Biochemist: What is the target, and where is the site?

Structural biologist: It is an HMA domain-containing protein from Spirochaetota, possibly just one domain of it. The site spans a helical face, a neighbouring strand and adjoining loops. All structures here are predictions, and the verdicts on binding are computed from them rather than measured.

Biochemist: The target sequence is: MQEISLTLIKNSKSDLNRLNHTLENMEGLYEFNISKEENHLTAKIDQKLNAQHLINEINIHTGYKAF

The starting nanobody, numbered sequentially along its chain, is: QVQLVESGGGSVQAGGSLRLSCAASGNISNIITMGWFRQAPGKEREGVAALNVYTSSTYYADSVKGRFTVSLDNAKNTVYLQMNSLKPEDTALYYCAAAWSANIRGRLDPSKYDYWGQGTQVTVSA

Here is the predicted structure of the unmutated complex.
């Protein structure tokens, strides 16, 4: 299990409900935290998931931009 | 600093109902998970119900499914536990708890929660 940190950029299309839903349904993700400002995400993941896949899913489904 | 204040506990006969409230205040904007826990004398604290505050997803212990309902009032920053069809074995000190994280495998695991209330007593007589 590894822990990763991502930067998030919030904009008018960003939706915290969709972000939570996307993260809760992601195989290989076991724990996540979203900062108060919605500019930082930490996640604990296993080998089924990597940072780039997580970034892609956030960018596609949630309205946030992750790096 | 998050403060959680429970209320609504009391004594009731078996078959009765109670509604617990948990008012949250302080730096609560990044709380993801709220939960209810209980501890009877001589027993370990156990999870009762939990809720993701953004998705409204709920999770319940098997022993309370169909009888208890957890809900959230975002306008009041208050989580409720509606307890129906109460049994003597529901007698316990009930705690509200909050977490910064969503833990997919430990929604009812007390070790995954960061903030705790003082508890409110529920007593169910036969």
């Amino acid at each position: 299990m590894q822990e990763i940190s991502l930067t998030l950029i919030k904009n008018s299309k960003s939706d915290l409900n969709r972000l939570n839903h996307t993260l809760e349904n992601m195989e290989g993700l076991y724990e996540f935290n979203i900062s108060k400002e919605e500019n930082h995400l930490t996640a604990k993941i296993d080998q089924k998931l990597n940072a780039q896949h997580l970034i892609n899913e956030i960018n596609i489904h949630t309205g946030y931009k992750a790096f | 600093q998050v403060q959680l204040v429970e209320s609504g506990g009391g004594s009731v006969q078996a078959g009765g109902s109670l509604r617990l409230s948990c008012a949250a205040s302080g730096n609560i904007s990044n709380i993801i998970t709220m939960g209810w826990f209980r501890q009877a004398p001589g027993k370990e604290r156990e999870g009762v119900a939990a809720l993701n505050v953004y998705t409204s997803s709920t999770y319940y212990a098997d022993s309370v499914k169909g009888r208890f309902t957890v809900s959230l009032d975002n306008a009041k920053n208050t989580v409720y536990l509606q307890m129906n069809s109460l049994k003597p074995e529901d007698t316990a000190l009930y705690y509200c708890a909050a977490a910064w994280s969503a833990n997919i495998r430990g929604r009812l695991d007390p070790s995954k929660y960061d903030y705790w209330g003082q508890g409110t007593q529920v007593t169910v007589s036969a």

Each variant is compared with the best design so far, the template. What happens with T55D in CDR2 and S101R in CDR3?

Structural biologist: The variant ranks worse. Neither it nor the starting nanobody is placed reliably on the target, so no contacts can explain the effect of these new charges.

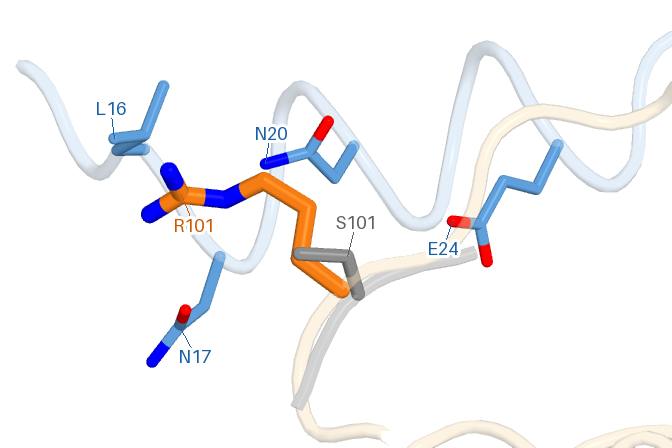
S101R near target L16, N17, N20 and E24, with the old binder laid onto the new pose; in close-ups, old side chains are gray, new ones orange and target residues blue. Only one of the repeated predictions is pictured each time, with dashes for its possible hydrogen bonds; the text goes by what most predictions agree on, which may be fewer bonds.

Biochemist: What about I32L in CDR1 with S101F?

Structural biologist: Predicted affinity decreases. Reshaping one hydrophobic side chain and adding an aromatic ring leaves the pose uncertain, and the starting sequence remains the template.

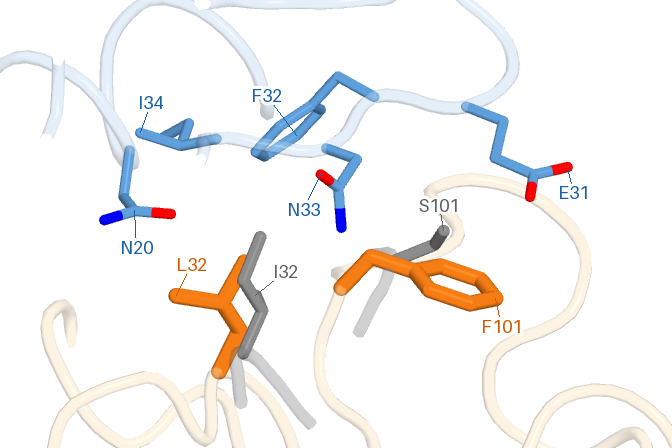
I32L and S101F with target N20, E31, F32, N33 and I34.

Biochemist: And N27D in CDR1 with W100R in CDR3?

Structural biologist: These are predicted to improve binding, and both enter the template. A credible pose emerges, in which binder D27 forms a salt bridge with target K36 and binder R100 makes a backbone hydrogen bond to target N33. An acid suits that lysine, but the substitutions arrive together, so neither earns sole credit.

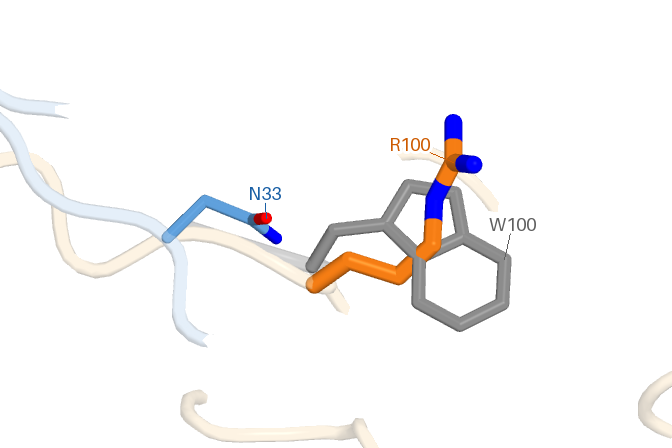
W100R with target N33.

Biochemist: How do N103V and R107K, both in CDR3, fare?

Structural biologist: They give a poorer predicted binder. Binder N103 rests against target E31, whereas valine only grazes target Y30. The lysine loses arginine's faint contact with target E24, and binder I104 also leaves that glutamate. Binder T55 gains packing there, and binder S57 and S101 gain hydrogen bonds to target E24 and E31 respectively, apparently without making up the loss.

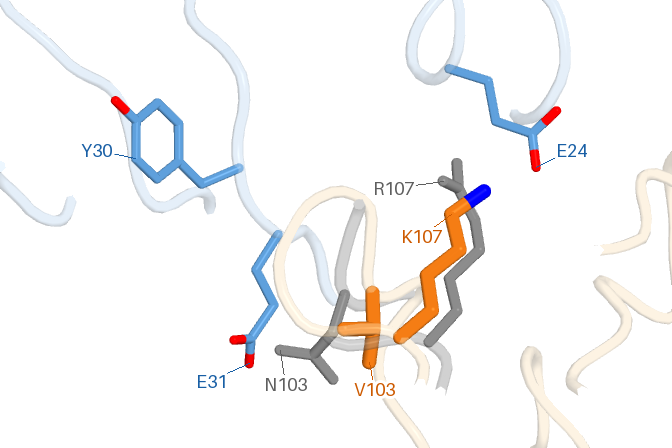
N103V and R107K with target E24, Y30 and E31.

Biochemist: What does N30D in CDR1 do alongside T55L?

Structural biologist: Predicted affinity increases greatly, and both are carried forward. Binder residue 30 still lies against target K36, where a negative charge plausibly helps. Leucine 55 gives up threonine's hydrogen bond to target E24 but lies across target N20, H21 and E24. Binder R107 gains a salt bridge to that glutamate, while binder N52 stops packing against it. The shares of the gain can't be separated.

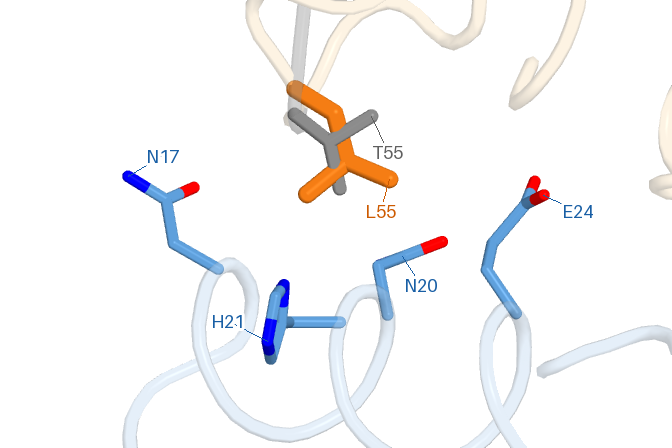
T55L with target N17, N20, H21 and E24.

Biochemist: Suppose we take S29G in CDR1 and L55H.

Structural biologist: That ranks far worse, and the contacts don't show why. Binder residue 29 still brushes target K36, and the histidine meets the same helical residues as leucine. Glycine may loosen the loop, or the imidazole may fit poorly.

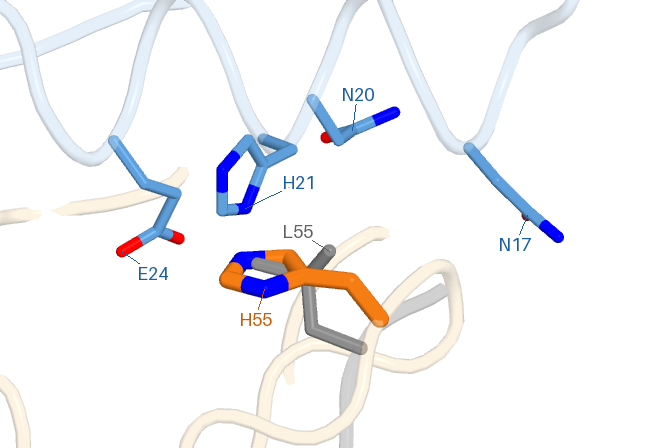
L55H with target N17, N20, H21 and E24.

Biochemist: What about A102T and R105K in CDR3?

Structural biologist: They are predicted to impair binding severely, and the pose becomes unreliable. In the template, binder A102 nestles against target F32 and hydrogen-bonds with it backbone to backbone, while binder R105 lies on target Y30 and hydrogen-bonds to it. A branched threonine might crowd the backbone pairing, and lysine lacks arginine's flat guanidinium group.

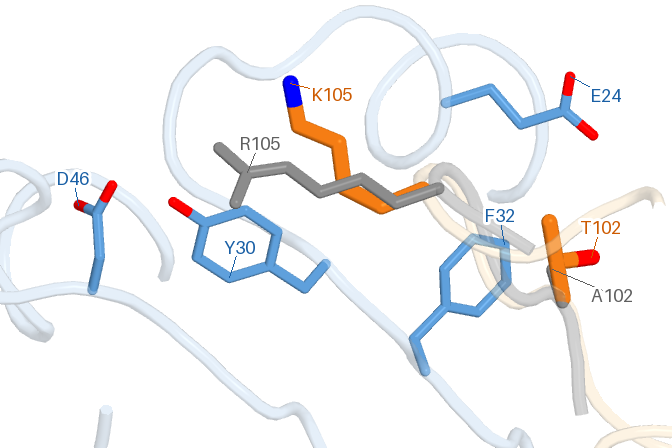
A102T and R105K with target E24, Y30, F32 and D46.

Biochemist: And D30E with Y59F in CDR2?

Structural biologist: The result is a much poorer predicted binder with no dependable placement. Binder D30 sits against target K36, and glutamate keeps the charge but extends it farther. Binder Y59, which loses its hydroxyl, only skims target E24 in the template. Those contacts hardly explain so large a drop.

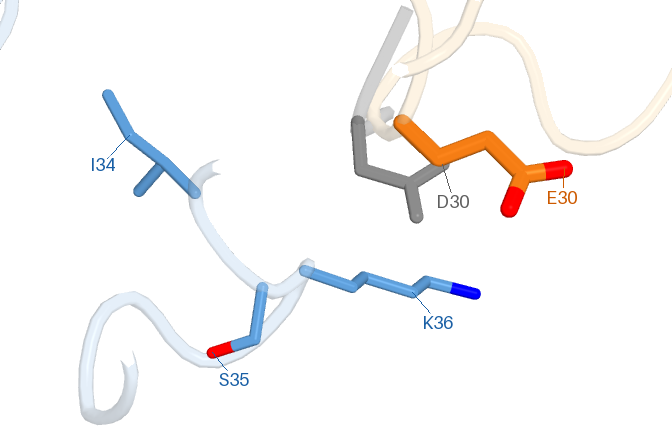
D30E with target I34, S35 and K36.

Biochemist: How about Y54F in CDR2 with I104L in CDR3?

Structural biologist: Predicted affinity falls sharply, and the pose is in doubt. Binder Y54 normally covers target L16, N17 and N20. Binder I104 fits against target E24, L29 and Y30, pairing its backbone with that tyrosine's. The tyrosine hydroxyl at binder position 54 may suit the nearby amides, or isoleucine's branching may favor the strand-like pairing.

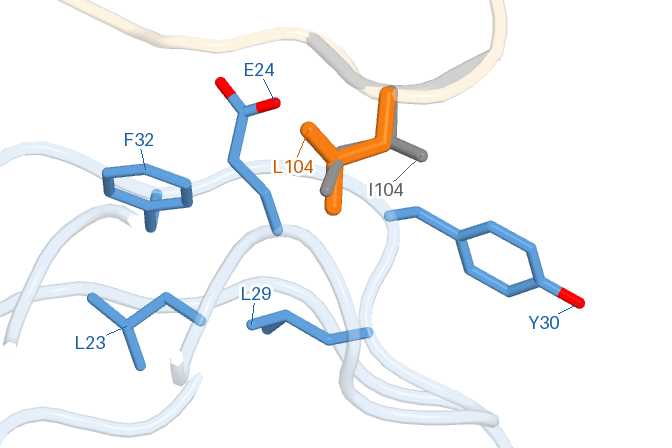
I104L with target L23, E24, L29, Y30 and F32.

Biochemist: What comes of N52Y in CDR2 plus S101T?

Structural biologist: The pair is predicted to be very harmful, leaving no trustworthy pose. Binder N52 hydrogen-bonds to target N20 and E24, which a bulky tyrosine probably can't do from the same spot. Binder S101 has only glancing contact with target E31, F32 and N33, though an added methyl could still disturb the loop.

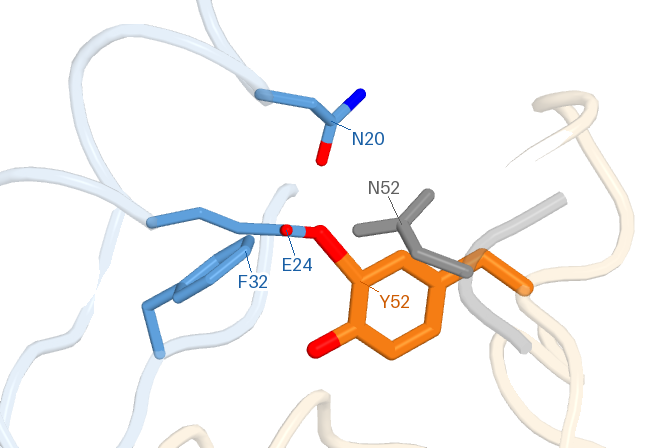
N52Y with target N20, E24 and F32.

Biochemist: And D30S with A102W?

Structural biologist: This variant ranks far worse and can't be placed with confidence. Serine removes the charge beside target K36. Tryptophan puts a large ring where alanine lets the backbone approach target F32. As with threonine there, crowding is plausible but unproven.

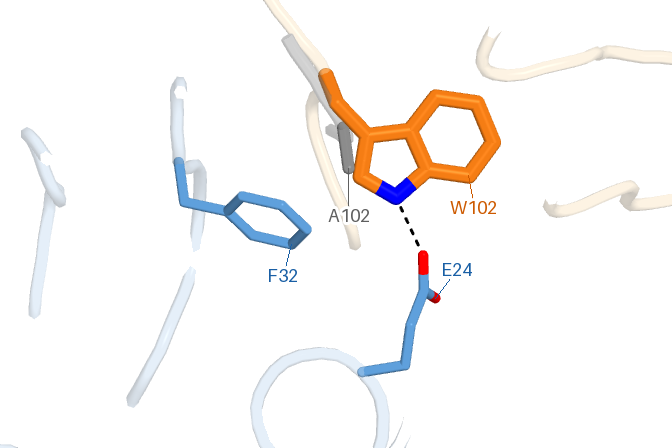
A102W with target E24 and F32.

Biochemist: What if S29G comes with R107W?

Structural biologist: Binding is predicted to be greatly impaired, with an uncertain pose. Tryptophan cannot reproduce the salt bridge between binder R107 and target E24. However, binder S29, only marginally in touch with target K36, again becomes glycine, so the arginine may not be the whole story.

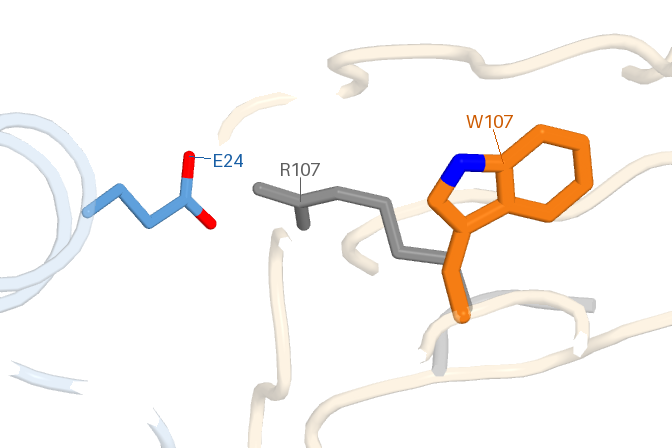
R107W with target E24.

Biochemist: How do L55T and N103Y compare with the template?

Structural biologist: They make a better predicted binder, which becomes the template. The restored threonine keeps contact with target N20, H21 and E24 and hydrogen-bonds to the glutamate. Binder S57 also bonds to it and binder N52 packs against it, while the salt bridge from binder R107 disappears. Tyrosine 103 offers target E31 a broader surface than asparagine did. Either substitution could be responsible, but neither leucine 55 nor that salt bridge seems essential.

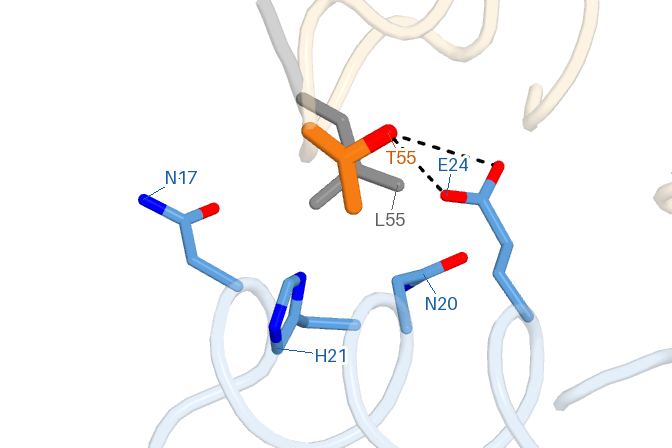
L55T with target N17, N20, H21 and E24.

Biochemist: What about I32L with Y103F?

Structural biologist: Together they are predicted to be harmless but no gain, so the template stays. Binder L32 keeps isoleucine's contact with target F32 and also reaches target I34. Phenylalanine lies against target E31 as tyrosine does, suggesting the hydroxyl is dispensable. Added packing by binder S101 and I104 brings no net benefit.

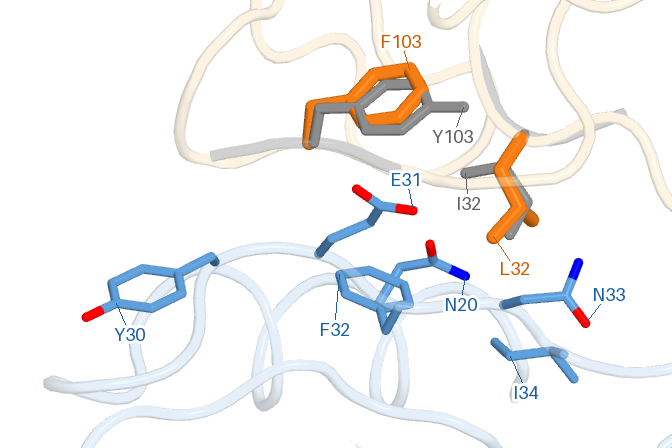
I32L and Y103F with target N20, Y30, E31, F32, N33 and I34.

Biochemist: And R105F with K112G, both in CDR3?

Structural biologist: Predicted affinity decreases steeply. Phenylalanine still leans on target Y30 but loses arginine's hydrogen bond, and glycine drops lysine's slight contact with target E31. Packing alone may be insufficient at binder position 105, although removing two positive charges near an acidic surface could also matter.

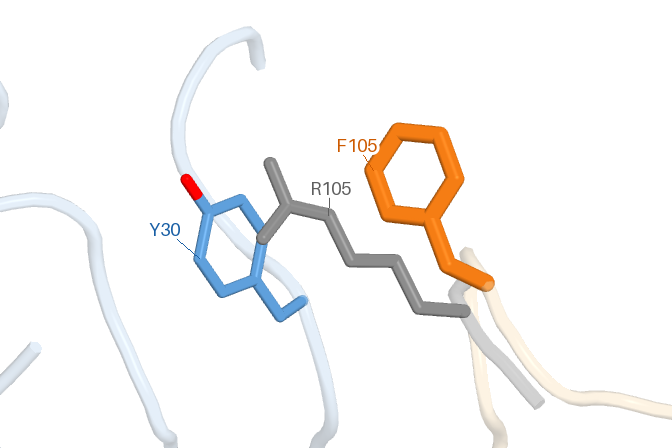
R105F with target Y30.

Biochemist: What do S101P and I104R do?

Structural biologist: They rank far worse, with no convincing pose. Proline constrains the binder's backbone where serine skirts target E31, F32 and N33. Arginine puts a long, charged chain where isoleucine sits against target E24 and Y30. Either could upset CDR3's backbone pairing with the strand.

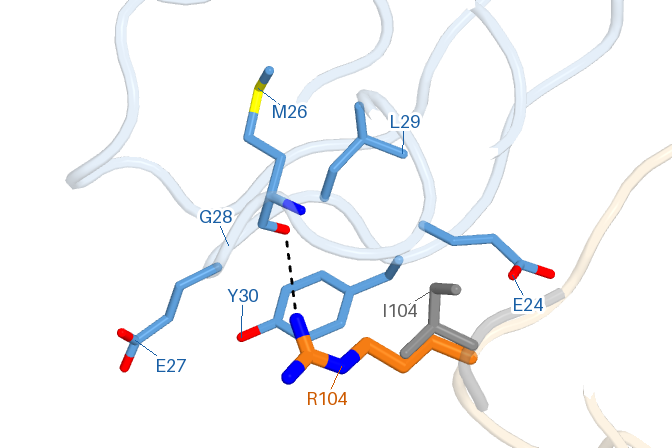
I104R with target E24, M26, E27, G28, L29 and Y30.

Biochemist: How does D30Y go with N52T?

Structural biologist: The combination is predicted to be strongly harmful, and the placement becomes doubtful. Tyrosine removes the acid next to target K36. Threonine is polar but shorter than asparagine, and may be unable to bridge target N20 and E24.

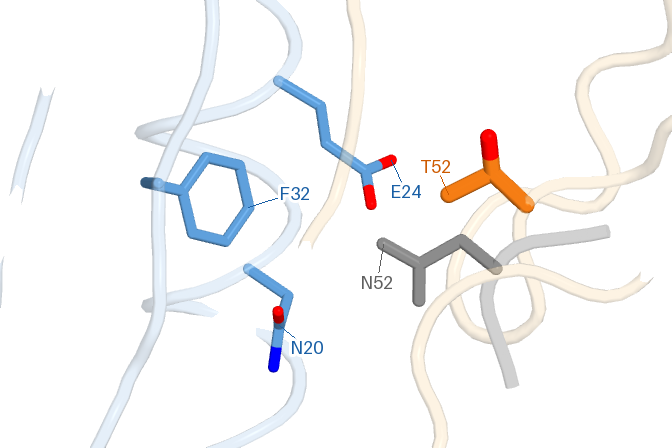
N52T with target N20, E24 and F32.

Biochemist: And N52F together with Y54F?

Structural biologist: That is a far poorer predicted binder, again without a reliable pose. The side chain of binder F52 can't hydrogen-bond to target N20 or E24, and binder F54 lacks a hydroxyl near target N17 and N20. CDR2 probably needs polar groups against this helix.

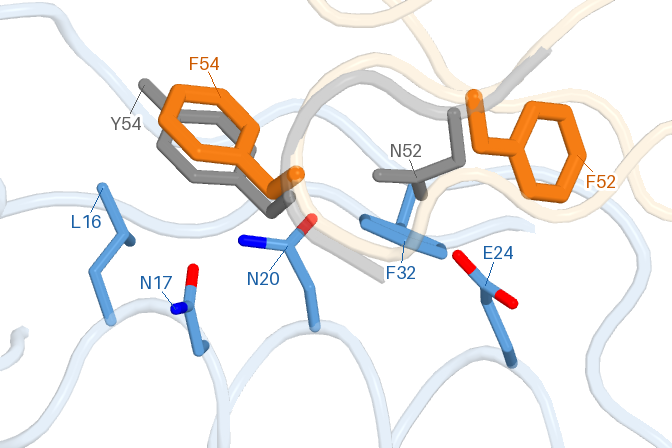
N52F and Y54F with target L16, N17, N20, E24 and F32.

Biochemist: What about Y54L with Y103N?

Structural biologist: These are predicted to impair binding greatly. Leucine keeps target L16 and N20 but loses N17, and asparagine only brushes target Y30 and E31. Binder N52 and T55 lose hydrogen bonds to target N20 and E24 respectively, and binder I32 leaves target F32. New contacts from binder S101 and I104 don't compensate. Either lost ring might be what steadies the interface.

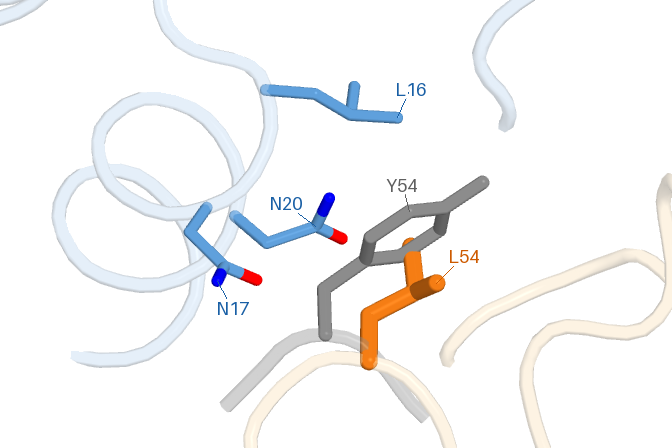
Y54L with target L16, N17 and N20.

Biochemist: Which design is best overall?

Structural biologist: The template carrying N27D, N30D, W100R and N103Y, with position 55 back to threonine. It ranks far better than the start, and its predicted interface is confident. Its sequence is: QVQLVESGGGSVQAGGSLRLSCAASGDISDIITMGWFRQAPGKEREGVAALNVYTSSTYYADSVKGRFTVSLDNAKNTVYLQMNSLKPEDTALYYCAAARSAYIRGRLDPSKYDYWGQGTQVTVSA

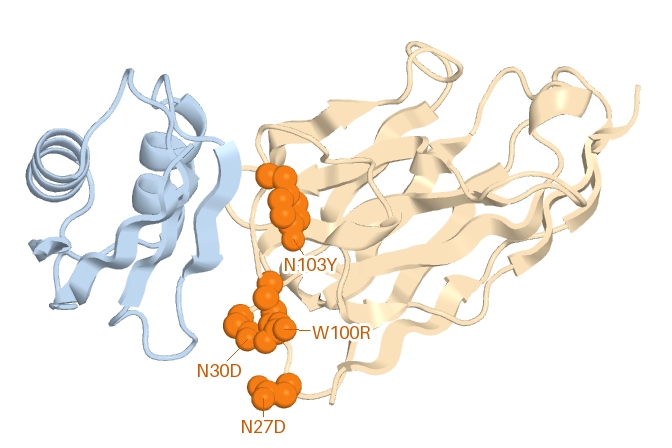
The final complex, with the target pale blue, the binder pale orange and side chains that differ from the start as orange spheres.

Biochemist: So what does this target want from a binder?

Structural biologist: The predictions favor aspartates at binder positions 27 and 30, beside target K36, and an aliphatic residue at 32 against target F32. On the helix, they favor binder N52, T55 and S57 as hydrogen-bond partners for target E24, with N52 also reaching target N20, and binder Y54 covering target L16, N17 and N20. Leucine also appears acceptable at 55.

Along the strand, they favor backbone pairing of a small binder A102 with target F32, and of a branched binder I104 with target Y30. Binder R100 meets target N33, an aromatic ring at 103 lies against target E31, and binder R105 both packs and hydrogen-bonds with target Y30.

They disfavor glycine at binder position 29, histidine at 55, extra bulk at 102, and replacing binder D30, N52, Y54, S101, I104 or R105, even conservatively. Every substitution comes paired with another, so these preferences for single positions remain inferences.